Mutations in a designed minibinder against the sulfurtransferase complex subunit TusC

The target was the sulfurtransferase complex subunit TusC from Larsenimonas, shown here as a sequence that may be one domain of it.

Target sequence: MTRKTLIIVRHPPHGSSWAREGIEAVLVGGALGVPVDVLFDGDGIFCLLPGQEAGALGQKGTLPMLKAFPMYDIDTVLVSRPALEARGLKADALAIDGDVVEPRDCLAHYHSILTF

Starting binder sequence: DIIDELLEAFYRGDIERFVALFKEILQEIIQSKQGDFPQAIFDLYLEIMRKMARSENDSRFSYEIRKAALKLIKEVARELARQ

Modelled complex:
């Protein structure tokens, strides 16, 4: 069975570095050729909205890192349907093309799961 | 032991020493020739990031260290692809 890691991003793109740290971990896995997927759940789905290019403190926004995913051979971005619904958002409002899923249906496919 | 030194360099804000130590650890993992060393490197990175998350260091400083670590890992990955 292939070992696969899921990184879950639950923190919003601003107010802390949690979301950035999770997205960077996905980039590291991609750079190494390690099987890794990312799921945006909870407030993490705000990372996928347009206008997240730069932070107020001069830090890079999370959206440019997400747009780099294809260069790292990361082609699976999962988006929590419950998180979207709870926040009144639809998938077509997102700047990133992702697969809308039920988190409970995908967790069993992963050997290792880390939450950010 | 060497991981403790790595974290101590991080807590002191010593980016140059952090990078040097991280390089040493990566080389040791690769030289050990244990089967899935790309996974071992990834697991190491995740462990370090988790420990840094418990730190009260400035987020910009933590960002610079993560950026340096990513750059080193990308260099290793490119070298492996050439084999």
């Amino acid at each position: 069975m292939t070992r696969k890691t899921l990184i879950i991003v639950r923190h919003p793109p601003h107010g802390s570095s949690w979301a950035r740290e999770g997205i960077e971990a996905v980039l590291v896995g991609g750079a190494l050729g390690v099987p890794v997927d990312v799921l945006f759940d909870g407030d993490g789905i705000f990372c996928l909205l347009p206008g997240q290019e730069a932070g107020a403190l001069g830090q890079k926004g999370t959206l440019p890192m997400l747009k780099a995913f294809p260069m790292y051979d990361i082609d699976t971005v999962l988006v929590s349907r419950p998180a979207l619904e709870a926040r009144g958002l639809k998938a077509d409002a997102l700047a990133i093309d992702g697969d809308v899923v039920e988190p409970r249906d995908c967790l069993a496919h992963y050997h290792s799961i880390l939450t950010f | 032991d060497i991981i403790d030194e790595l974290l101590e360099a991080f807590y002191r804000g010593d980016i140059e020493r952090f990078v040097a130590l991280f390089k040493e650890i990566l080389q040791e993992i690769i030289q050990s020739k244990q089967g899935d060393f790309p996974q071992a490197i990834f697991d190491l990175y995740l462990e370090i990031m988790r420990k840094m998350a418990r730190s009260e260091n400035d987020s910009r400083f933590s960002y610079e260290i993560r950026k340096a670590a990513l750059k080193l890992i990308k260099e290793v990955a490119r070298e492996l692809a050439r084999q």

No binding was measured: the structures and the effects of the mutations alike were computed by a structure prediction model.

The first variant carried glutamate in place of Asp43. This aspartate sat on the binder's third helix and formed a salt bridge with the target's Arg3. The mutation was computed to be neutral, and the starting design was kept. Glu43 had no steady contact with the target, although it kept the negative charge. Its longer side chain probably placed that charge less well, yet losing the salt bridge carried no visible predicted cost.

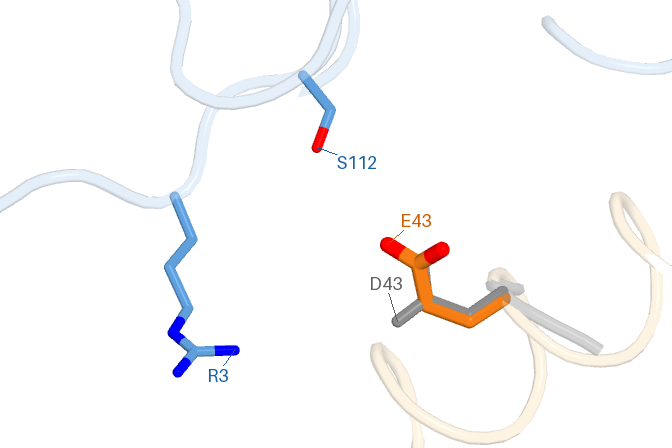
Close-up of glutamate in place of Asp43, with the old side chain in gray, the new one in orange and the target's Arg3 and Ser112 in blue. These views use one predicted model apiece and draw its polar contacts as dashes; the text goes by what most predictions agree on, which may be fewer bonds.

The next variant combined two mutations of the starting design: glutamine in place of Asp43, and tyrosine in place of Ala77. Asp43 held the salt bridge to the target's Arg3, while Ala77, on the fourth helix, packed against the target's Ala31. Together they were computed to be unfavorable, and neither was kept. Gln43 formed a hydrogen bond to the target's Thr5, and Tyr77 still packed on Ala31. The bulk of tyrosine may have fitted poorly beside this small alanine, but the pair does not show which mutation did the harm.

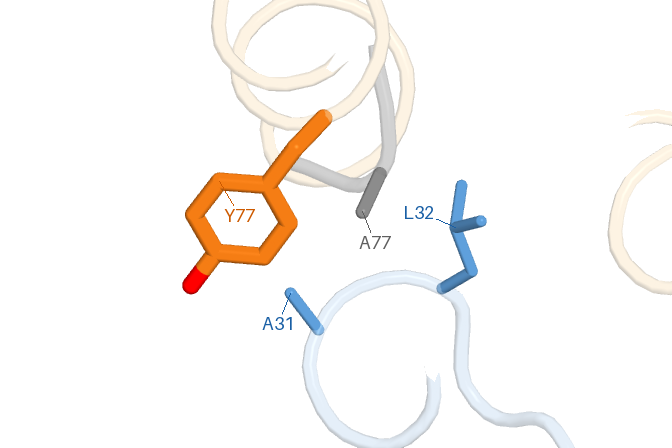
Close-up of tyrosine in place of Ala77, with the target's Ala31 and Leu32.

Another variant of the starting design had valine in place of Ile2, on the first helix, and alanine in place of Tyr63, on the fourth. Neither original residue touched the target steadily. The pair was computed to be neutral, so the starting design remained the reference. Neither new side chain gained a steady contact, which is in keeping with the lack of any visible effect.

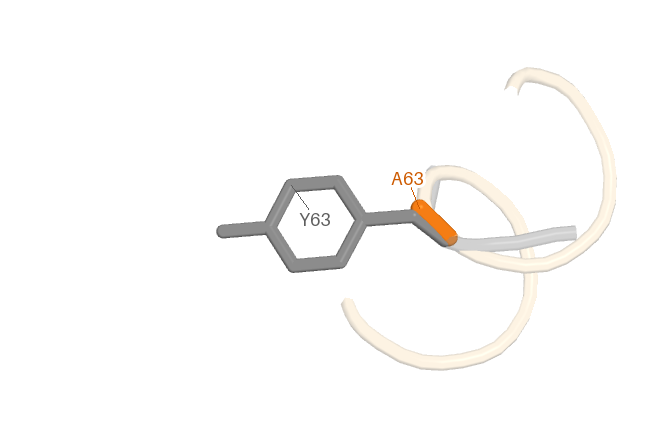
Close-up of alanine in place of Tyr63, with the old binder laid onto the new pose and no target residue close enough to be drawn.

At the beginning of the third helix, tryptophan was then tried in place of Pro38, again in the starting design. The proline made only slight contact with the target's Leu32 and Val34. This mutation was computed to be unfavorable and was not kept. The position of Trp38 was not predicted with confidence, so its contacts cannot be read. One plausible reason is that the site had little room for so large a side chain.

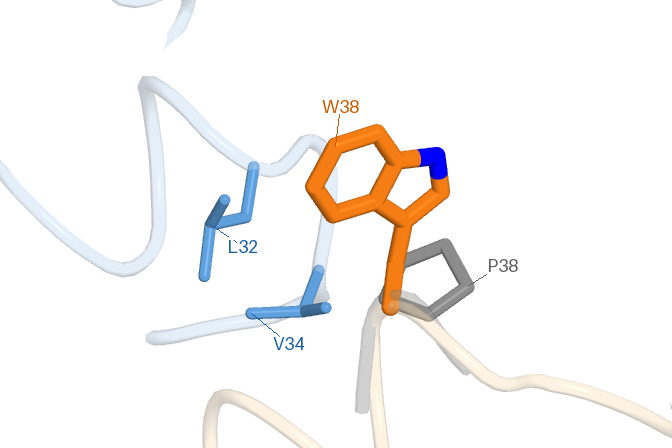
Close-up of tryptophan in place of Pro38, with the target's Leu32 and Val34.

The following variant, also built on the starting design, paired methionine in place of Leu46 with isoleucine in place of Arg60. Leu46 lay on the third helix and packed on the target's Leu114; Arg60, at the fourth helix, had no steady target contact. The result was computed to be neutral, and both mutations were dropped. Met46 reached the target's Ala25, Leu114 and Phe116, while Ile60 touched nothing steadily. Elsewhere, the binder's Ala53 lost its packing on the target's Trp18, which may have offset the added contacts.

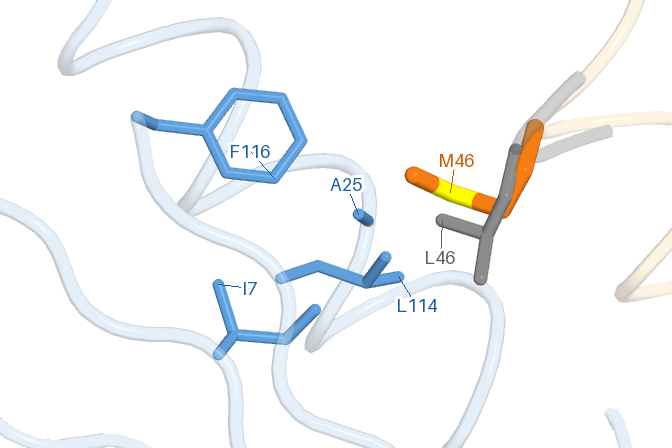
Close-up of methionine in place of Leu46, with the target's Ile7, Ala25, Leu114 and Phe116.

Position 77 was then changed by itself, with isoleucine in place of Ala77 in the starting design. The alanine packed on the target's Ala31. The mutation was computed to be favorable, and this variant became the best design so far. Ile77 packed on the target's Leu32, and nearby binder residues shifted: Arg66 gained packing on Trp18, whereas Ile73 lost its contact with Val28. The likely benefit was a larger nonpolar surface than alanine offers, set against a nonpolar target residue.

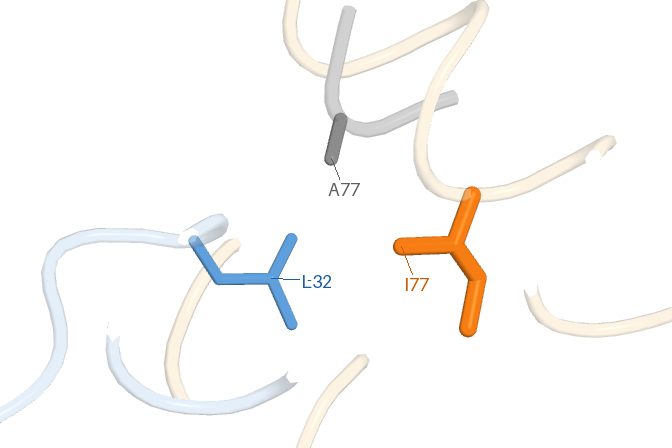
Close-up of isoleucine in place of Ala77, with the old binder laid onto the new pose and the target's Leu32 drawn.

With Ile77 in place, the next variant added arginine in place of Glu5 and leucine in place of Ala53. Glu5, on the first helix, had no steady target contact; Ala53, on the third, packed on the target's Trp18. The pair was computed to be favorable, and both mutations were carried forward. Leu53 packed on Trp18, Leu114 and Phe116, while Arg5 still made no steady contact. The contacts suggest that the larger nonpolar side chain at position 53 helped, but the two mutations were not separated.

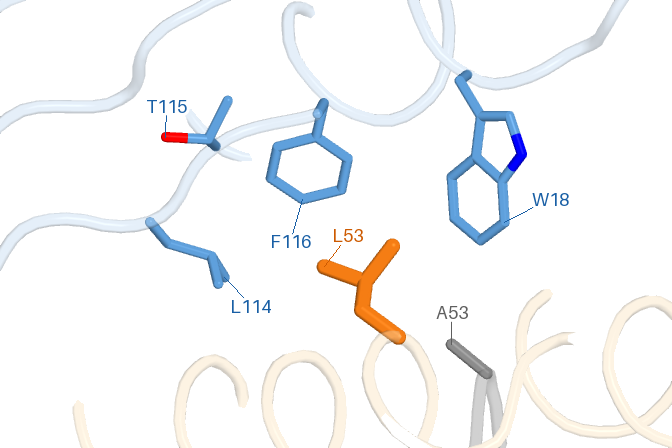
Close-up of leucine in place of Ala53, with the target's Trp18, Leu114, Thr115 and Phe116.

To this design were added asparagine in place of Asp58, in the loop before the fourth helix, and arginine in place of Leu70, on that helix. Asp58 had no steady target contact, and Leu70 packed on the target's Glu24. This variant was computed to be favorable and replaced the best design so far, with both mutations retained. Arg70 formed salt bridges with the target's Glu21 and Glu24 and packed on Val28; Asn58 only grazed Ser16 and Ser17. Matching a positive charge to two negative ones is the likelier source of the gain, though the variant cannot prove it.

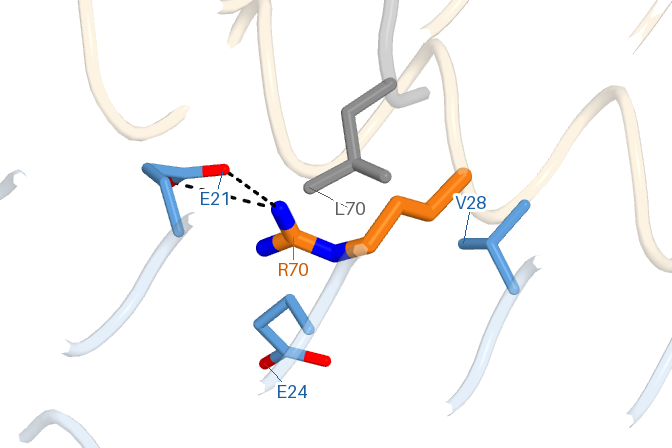
Close-up of arginine in place of Leu70, with the target's Glu21, Glu24 and Val28.

On the third helix of this updated design, glutamine was placed at Arg50. The arginine packed on the target's Leu114 and Phe116 and made a hydrogen bond to the backbone of Thr115. The mutation was computed to be neutral, so Arg50 stayed. Gln50 kept all of these contacts. It appears that a polar side chain able to form the hydrogen bond was enough here, with no clear need for the positive charge.

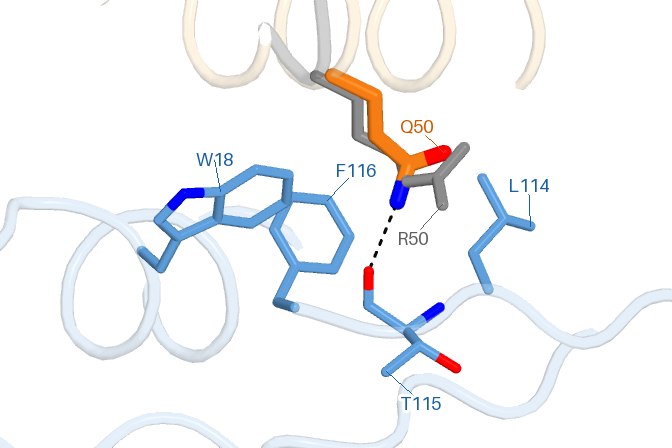
Close-up of glutamine in place of Arg50, with the target's Trp18, Leu114, Thr115 and Phe116.

The next variant put valine in place of Asp43 and phenylalanine in place of Leu53. Asp43 made its salt bridge to the target's Arg3, and Leu53 by now packed on Ser17, Trp18, Glu21 and Phe116. Together the mutations were computed to be strongly unfavorable, and neither was kept. Val43 had no steady contact, Phe53 kept only Trp18, and the binder's Leu46 lost its packing on Ile7 and Phe116. Valine cannot replace the lost charge, and the bulkier ring may have disturbed its surroundings; their shares of the loss are unknown.

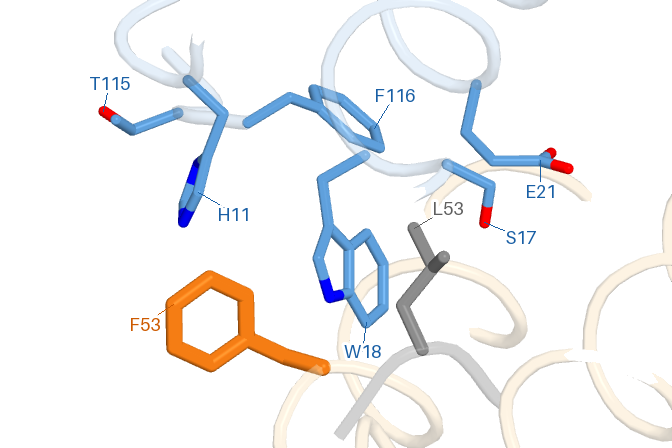
Close-up of phenylalanine in place of Leu53, with the target's His11, Ser17, Trp18, Glu21, Thr115 and Phe116.

Returning to the start of the third helix, a variant of the best design so far had alanine in place of Pro38, together with glutamine in place of Ser62. Pro38 packed on the target's Leu32; Ser62, on the fourth helix, had no steady target contact. The two were computed to be neutral, and the design was left as it was. Ala38 made slight contact with Leu32 and Val34, and Gln62 made none that was steady. A small side chain was apparently sufficient at position 38.

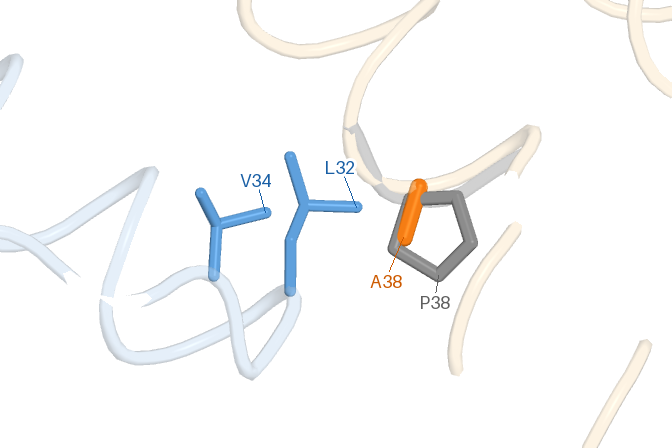
Close-up of alanine in place of Pro38, made alongside glutamine in place of Ser62, with the target's Leu32 and Val34.

The same alanine in place of Pro38 was also combined with proline in place of Asn57, a loop residue without steady target contact. Pro38 again started from its packing on the target's Leu32. This variant was computed to be neutral, and neither mutation was adopted. Ala38 kept the contact with Leu32, and Pro57 remained clear of the target. The modest nonpolar contact at position 38 evidently did not depend on proline.

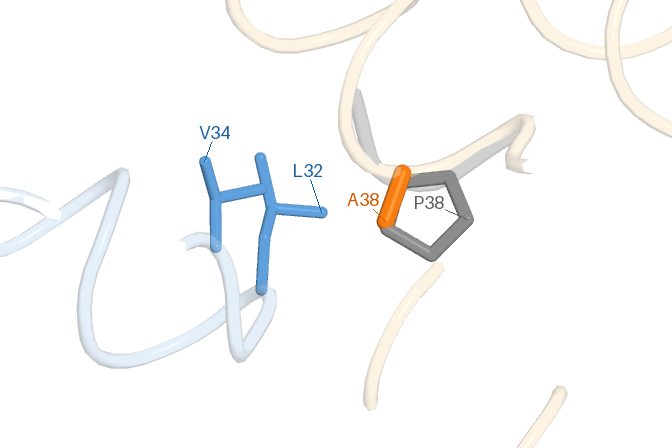
Close-up of alanine in place of Pro38, made alongside proline in place of Asn57, with the target's Leu32 and Val34.

Asparagine in place of Gln39 and leucine in place of Arg70 made up the next variant. Gln39, on the third helix, packed on the target's Arg3, and Arg70 held its salt bridges to Glu21 and Glu24. The combination was computed to be strongly unfavorable, and the best design so far was retained. Asn39 packed on Val34 instead, while Leu70 had no steady contact. Loss of the positive charge facing the two glutamates probably contributed, but the change at position 39 may have done so too.

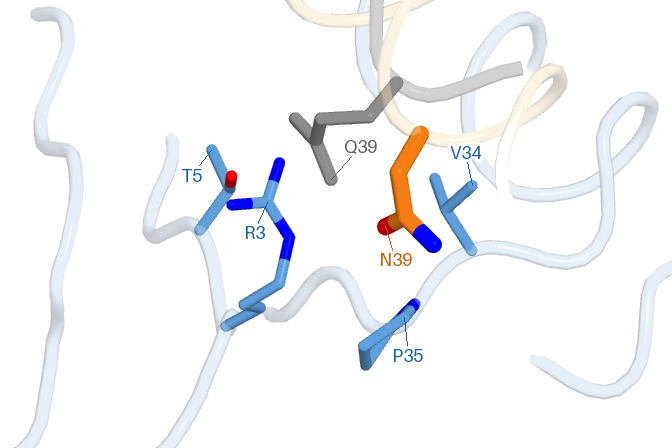
Close-up of asparagine in place of Gln39, with the target's Arg3, Thr5, Val34 and Pro35.

A further variant joined tyrosine in place of Pro38 to asparagine in place of Arg70. The proline packed on the target's Leu32, and the arginine bridged to Glu21 and Glu24. The pair was computed to be unfavorable and was set aside. Tyr38 still packed on Leu32, and Asn70 made a hydrogen bond to Glu21 but no salt bridge. An uncharged side chain is a weaker partner for two glutamates, which may explain part of the loss; the tyrosine's share is unresolved.

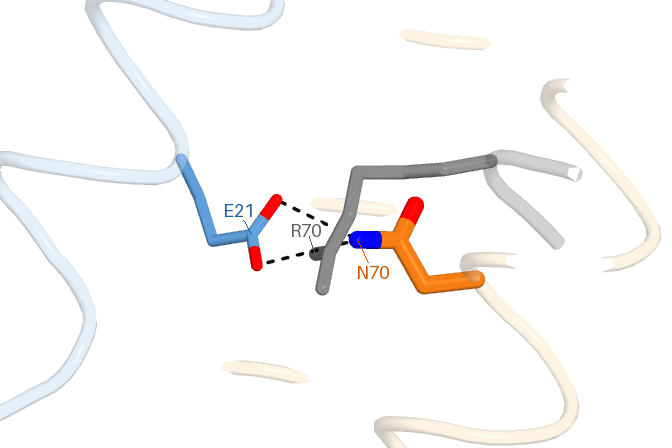
Close-up of asparagine in place of Arg70, with the old binder laid onto the new pose and the target's Glu21 drawn.

Lysine in place of Pro38 was next combined with phenylalanine in place of Leu53. The original residues packed on the target's Leu32 and on its Ser17, Trp18, Glu21 and Phe116, respectively. This variant was computed to be strongly unfavorable, leaving the design unchanged. Lys38 made only slight contact with Leu32 and Val34, and Phe53 packed on Trp18 and Phe116. The binder's Leu46 lost Ile7 and Phe116, and Arg50 lost its hydrogen bond. The larger ring at position 53 may have displaced these neighbors, though lysine's part was not isolated.

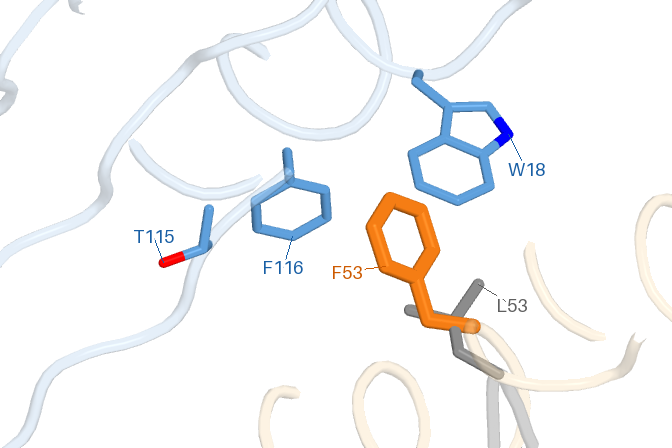
Close-up of phenylalanine in place of Leu53, made alongside lysine in place of Pro38, with the old binder laid onto the new pose and the target's Trp18, Thr115 and Phe116 drawn.

Phenylalanine in place of Leu53 was also tried with asparagine in place of Arg66. Leu53 packed on the target's Ser17, Trp18, Glu21 and Phe116; Arg66, on the fourth helix, formed a salt bridge with Glu21 and a hydrogen bond to Ser17. The two mutations were computed to be strongly unfavorable and were not kept. Phe53 retained Trp18, Glu21 and Phe116, and Asn66 made a hydrogen bond to Glu21. Leu46 and Arg50 of the binder lost the same contacts as in the preceding variant. Crowding by the ring and the loss of arginine's charge are both plausible causes.

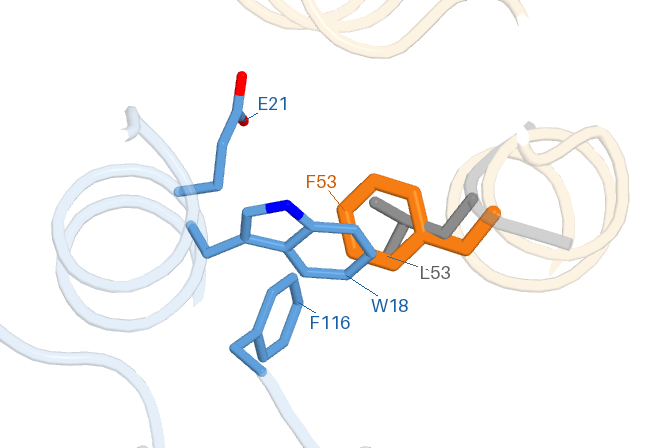
Close-up of phenylalanine in place of Leu53, made alongside asparagine in place of Arg66, with the old binder laid onto the new pose and the target's Trp18, Glu21 and Phe116 drawn.

A single mutation then placed methionine at Leu53, whose contacts were the target's Ser17, Trp18, Glu21 and Phe116. It was computed to be unfavorable, and leucine stayed. Met53 kept the first three contacts but lost Phe116, and the binder's Arg66 lost its hydrogen bond to Ser17. Both side chains are nonpolar, so the difference probably lay in shape, with the flexible methionine filling the site less well.

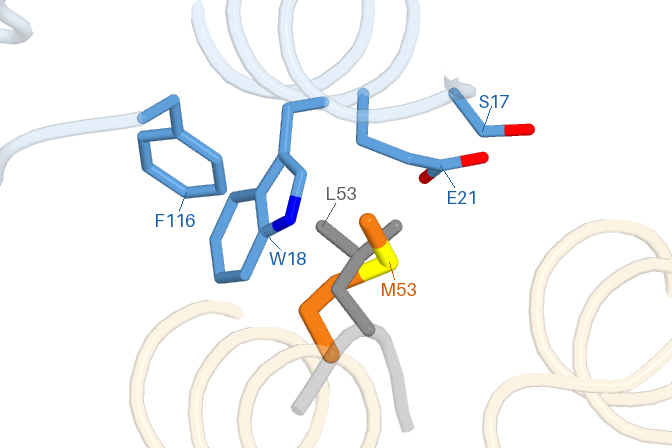
Close-up of methionine in place of Leu53, with the target's Ser17, Trp18, Glu21 and Phe116.

The next variant of the same design had alanine in place of Asp43 and asparagine in place of Leu53. Asp43 supplied the salt bridge to the target's Arg3, and Leu53 the packing on Ser17, Trp18, Glu21 and Phe116. The pair was computed to be unfavorable, and both were rejected. Ala43 had no steady contact; Asn53 packed on Trp18 and Phe116 and made a hydrogen bond to the backbone of Thr115. That bond evidently did not make up for the other changes, perhaps because a polar side chain suits this largely nonpolar site poorly.

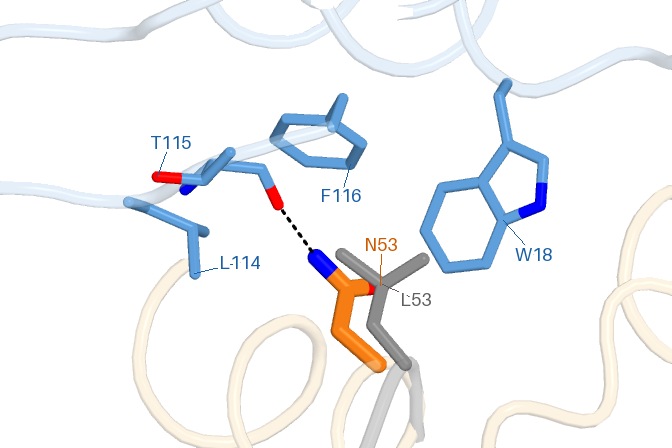
Close-up of asparagine in place of Leu53, with the old binder laid onto the new pose and the target's Trp18, Leu114, Thr115 and Phe116 drawn.

Glutamine in place of Ile41 and histidine in place of Arg60 were tested together. Ile41, on the third helix, packed on the target's Leu32, while Arg60 had no steady target contact. The variant was computed to be strongly unfavorable, and neither mutation was kept. Neither new side chain was placed with confidence, so the contacts do not explain the result. Putting a polar group where a nonpolar one met Leu32 is a reasonable suspect.

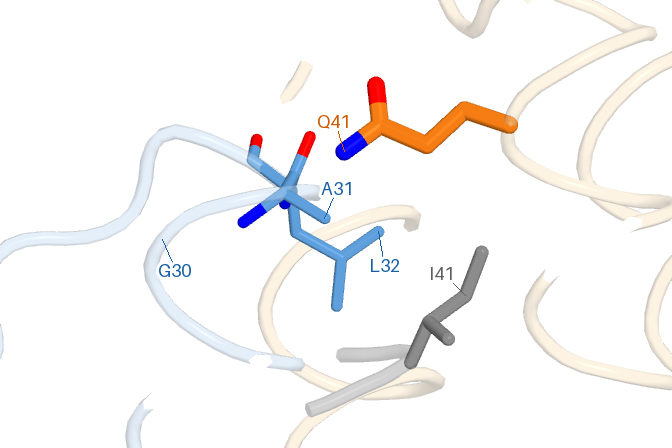
Close-up of glutamine in place of Ile41, with the variant laid onto the earlier design's pose and the target's Gly30, Ala31 and Leu32 drawn.

The overall best design therefore carried five mutations: arginine in place of Glu5, leucine in place of Ala53, asparagine in place of Asp58, arginine in place of Leu70 and isoleucine in place of Ala77. It was computed to be far more favorable than the starting design, with a confidently predicted interface.

Final binder sequence: DIIDRLLEAFYRGDIERFVALFKEILQEIIQSKQGDFPQAIFDLYLEIMRKMLRSENNSRFSYEIRKAARKLIKEVIRELARQ

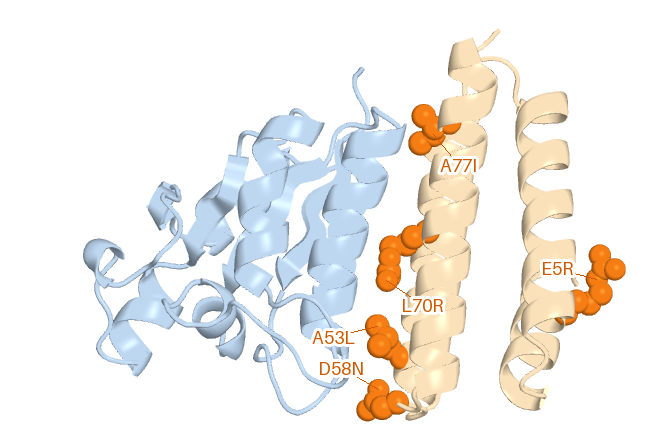
The whole final complex, with the target in pale blue, the binder in pale orange and the side chains that differ from the start as orange spheres.

For this target, the predictions favored a nonpolar core on the binder's third helix, flanked by positive charge on the fourth. Phe42 lay at the center of that core, against the target's Thr5, Ala25, Val28, Gly29, Leu32, Val34 and Val36, with Tyr45 and Ile73 beside it. These three were never varied, so their importance is inferred from contacts alone. Position 53 favored leucine: methionine alone was unfavorable, and phenylalanine and asparagine did poorly in every combination tried. Position 77 favored isoleucine over alanine, while tyrosine appeared only in an unfavorable pair. Ile41 probably needs to stay nonpolar, although its one replacement came with a second mutation. At position 46, methionine was tolerated in the starting design.

Near the target's Glu21 and Glu24, the predictions favored arginine at position 70, with leucine and asparagine there both part of unfavorable pairs. Arg66 likely serves the same end, on thinner evidence. Position 50 accepted either arginine or glutamine. Asp43 can pair with the target's Arg3, but glutamate lost that contact without a predicted penalty, so the salt bridge is not shown to be essential. Position 38 tolerated alanine as well as proline, and tryptophan there is best avoided. The contributions of Arg5 and Asn58 remain unresolved. Overall, the predictions favor well-fitted, medium-sized nonpolar side chains against the target's Trp18, Leu32, Leu114 and Phe116, and arginine facing its glutamates; they advise against oversized side chains at tight sites and against giving up positive charge beside Glu21 and Glu24.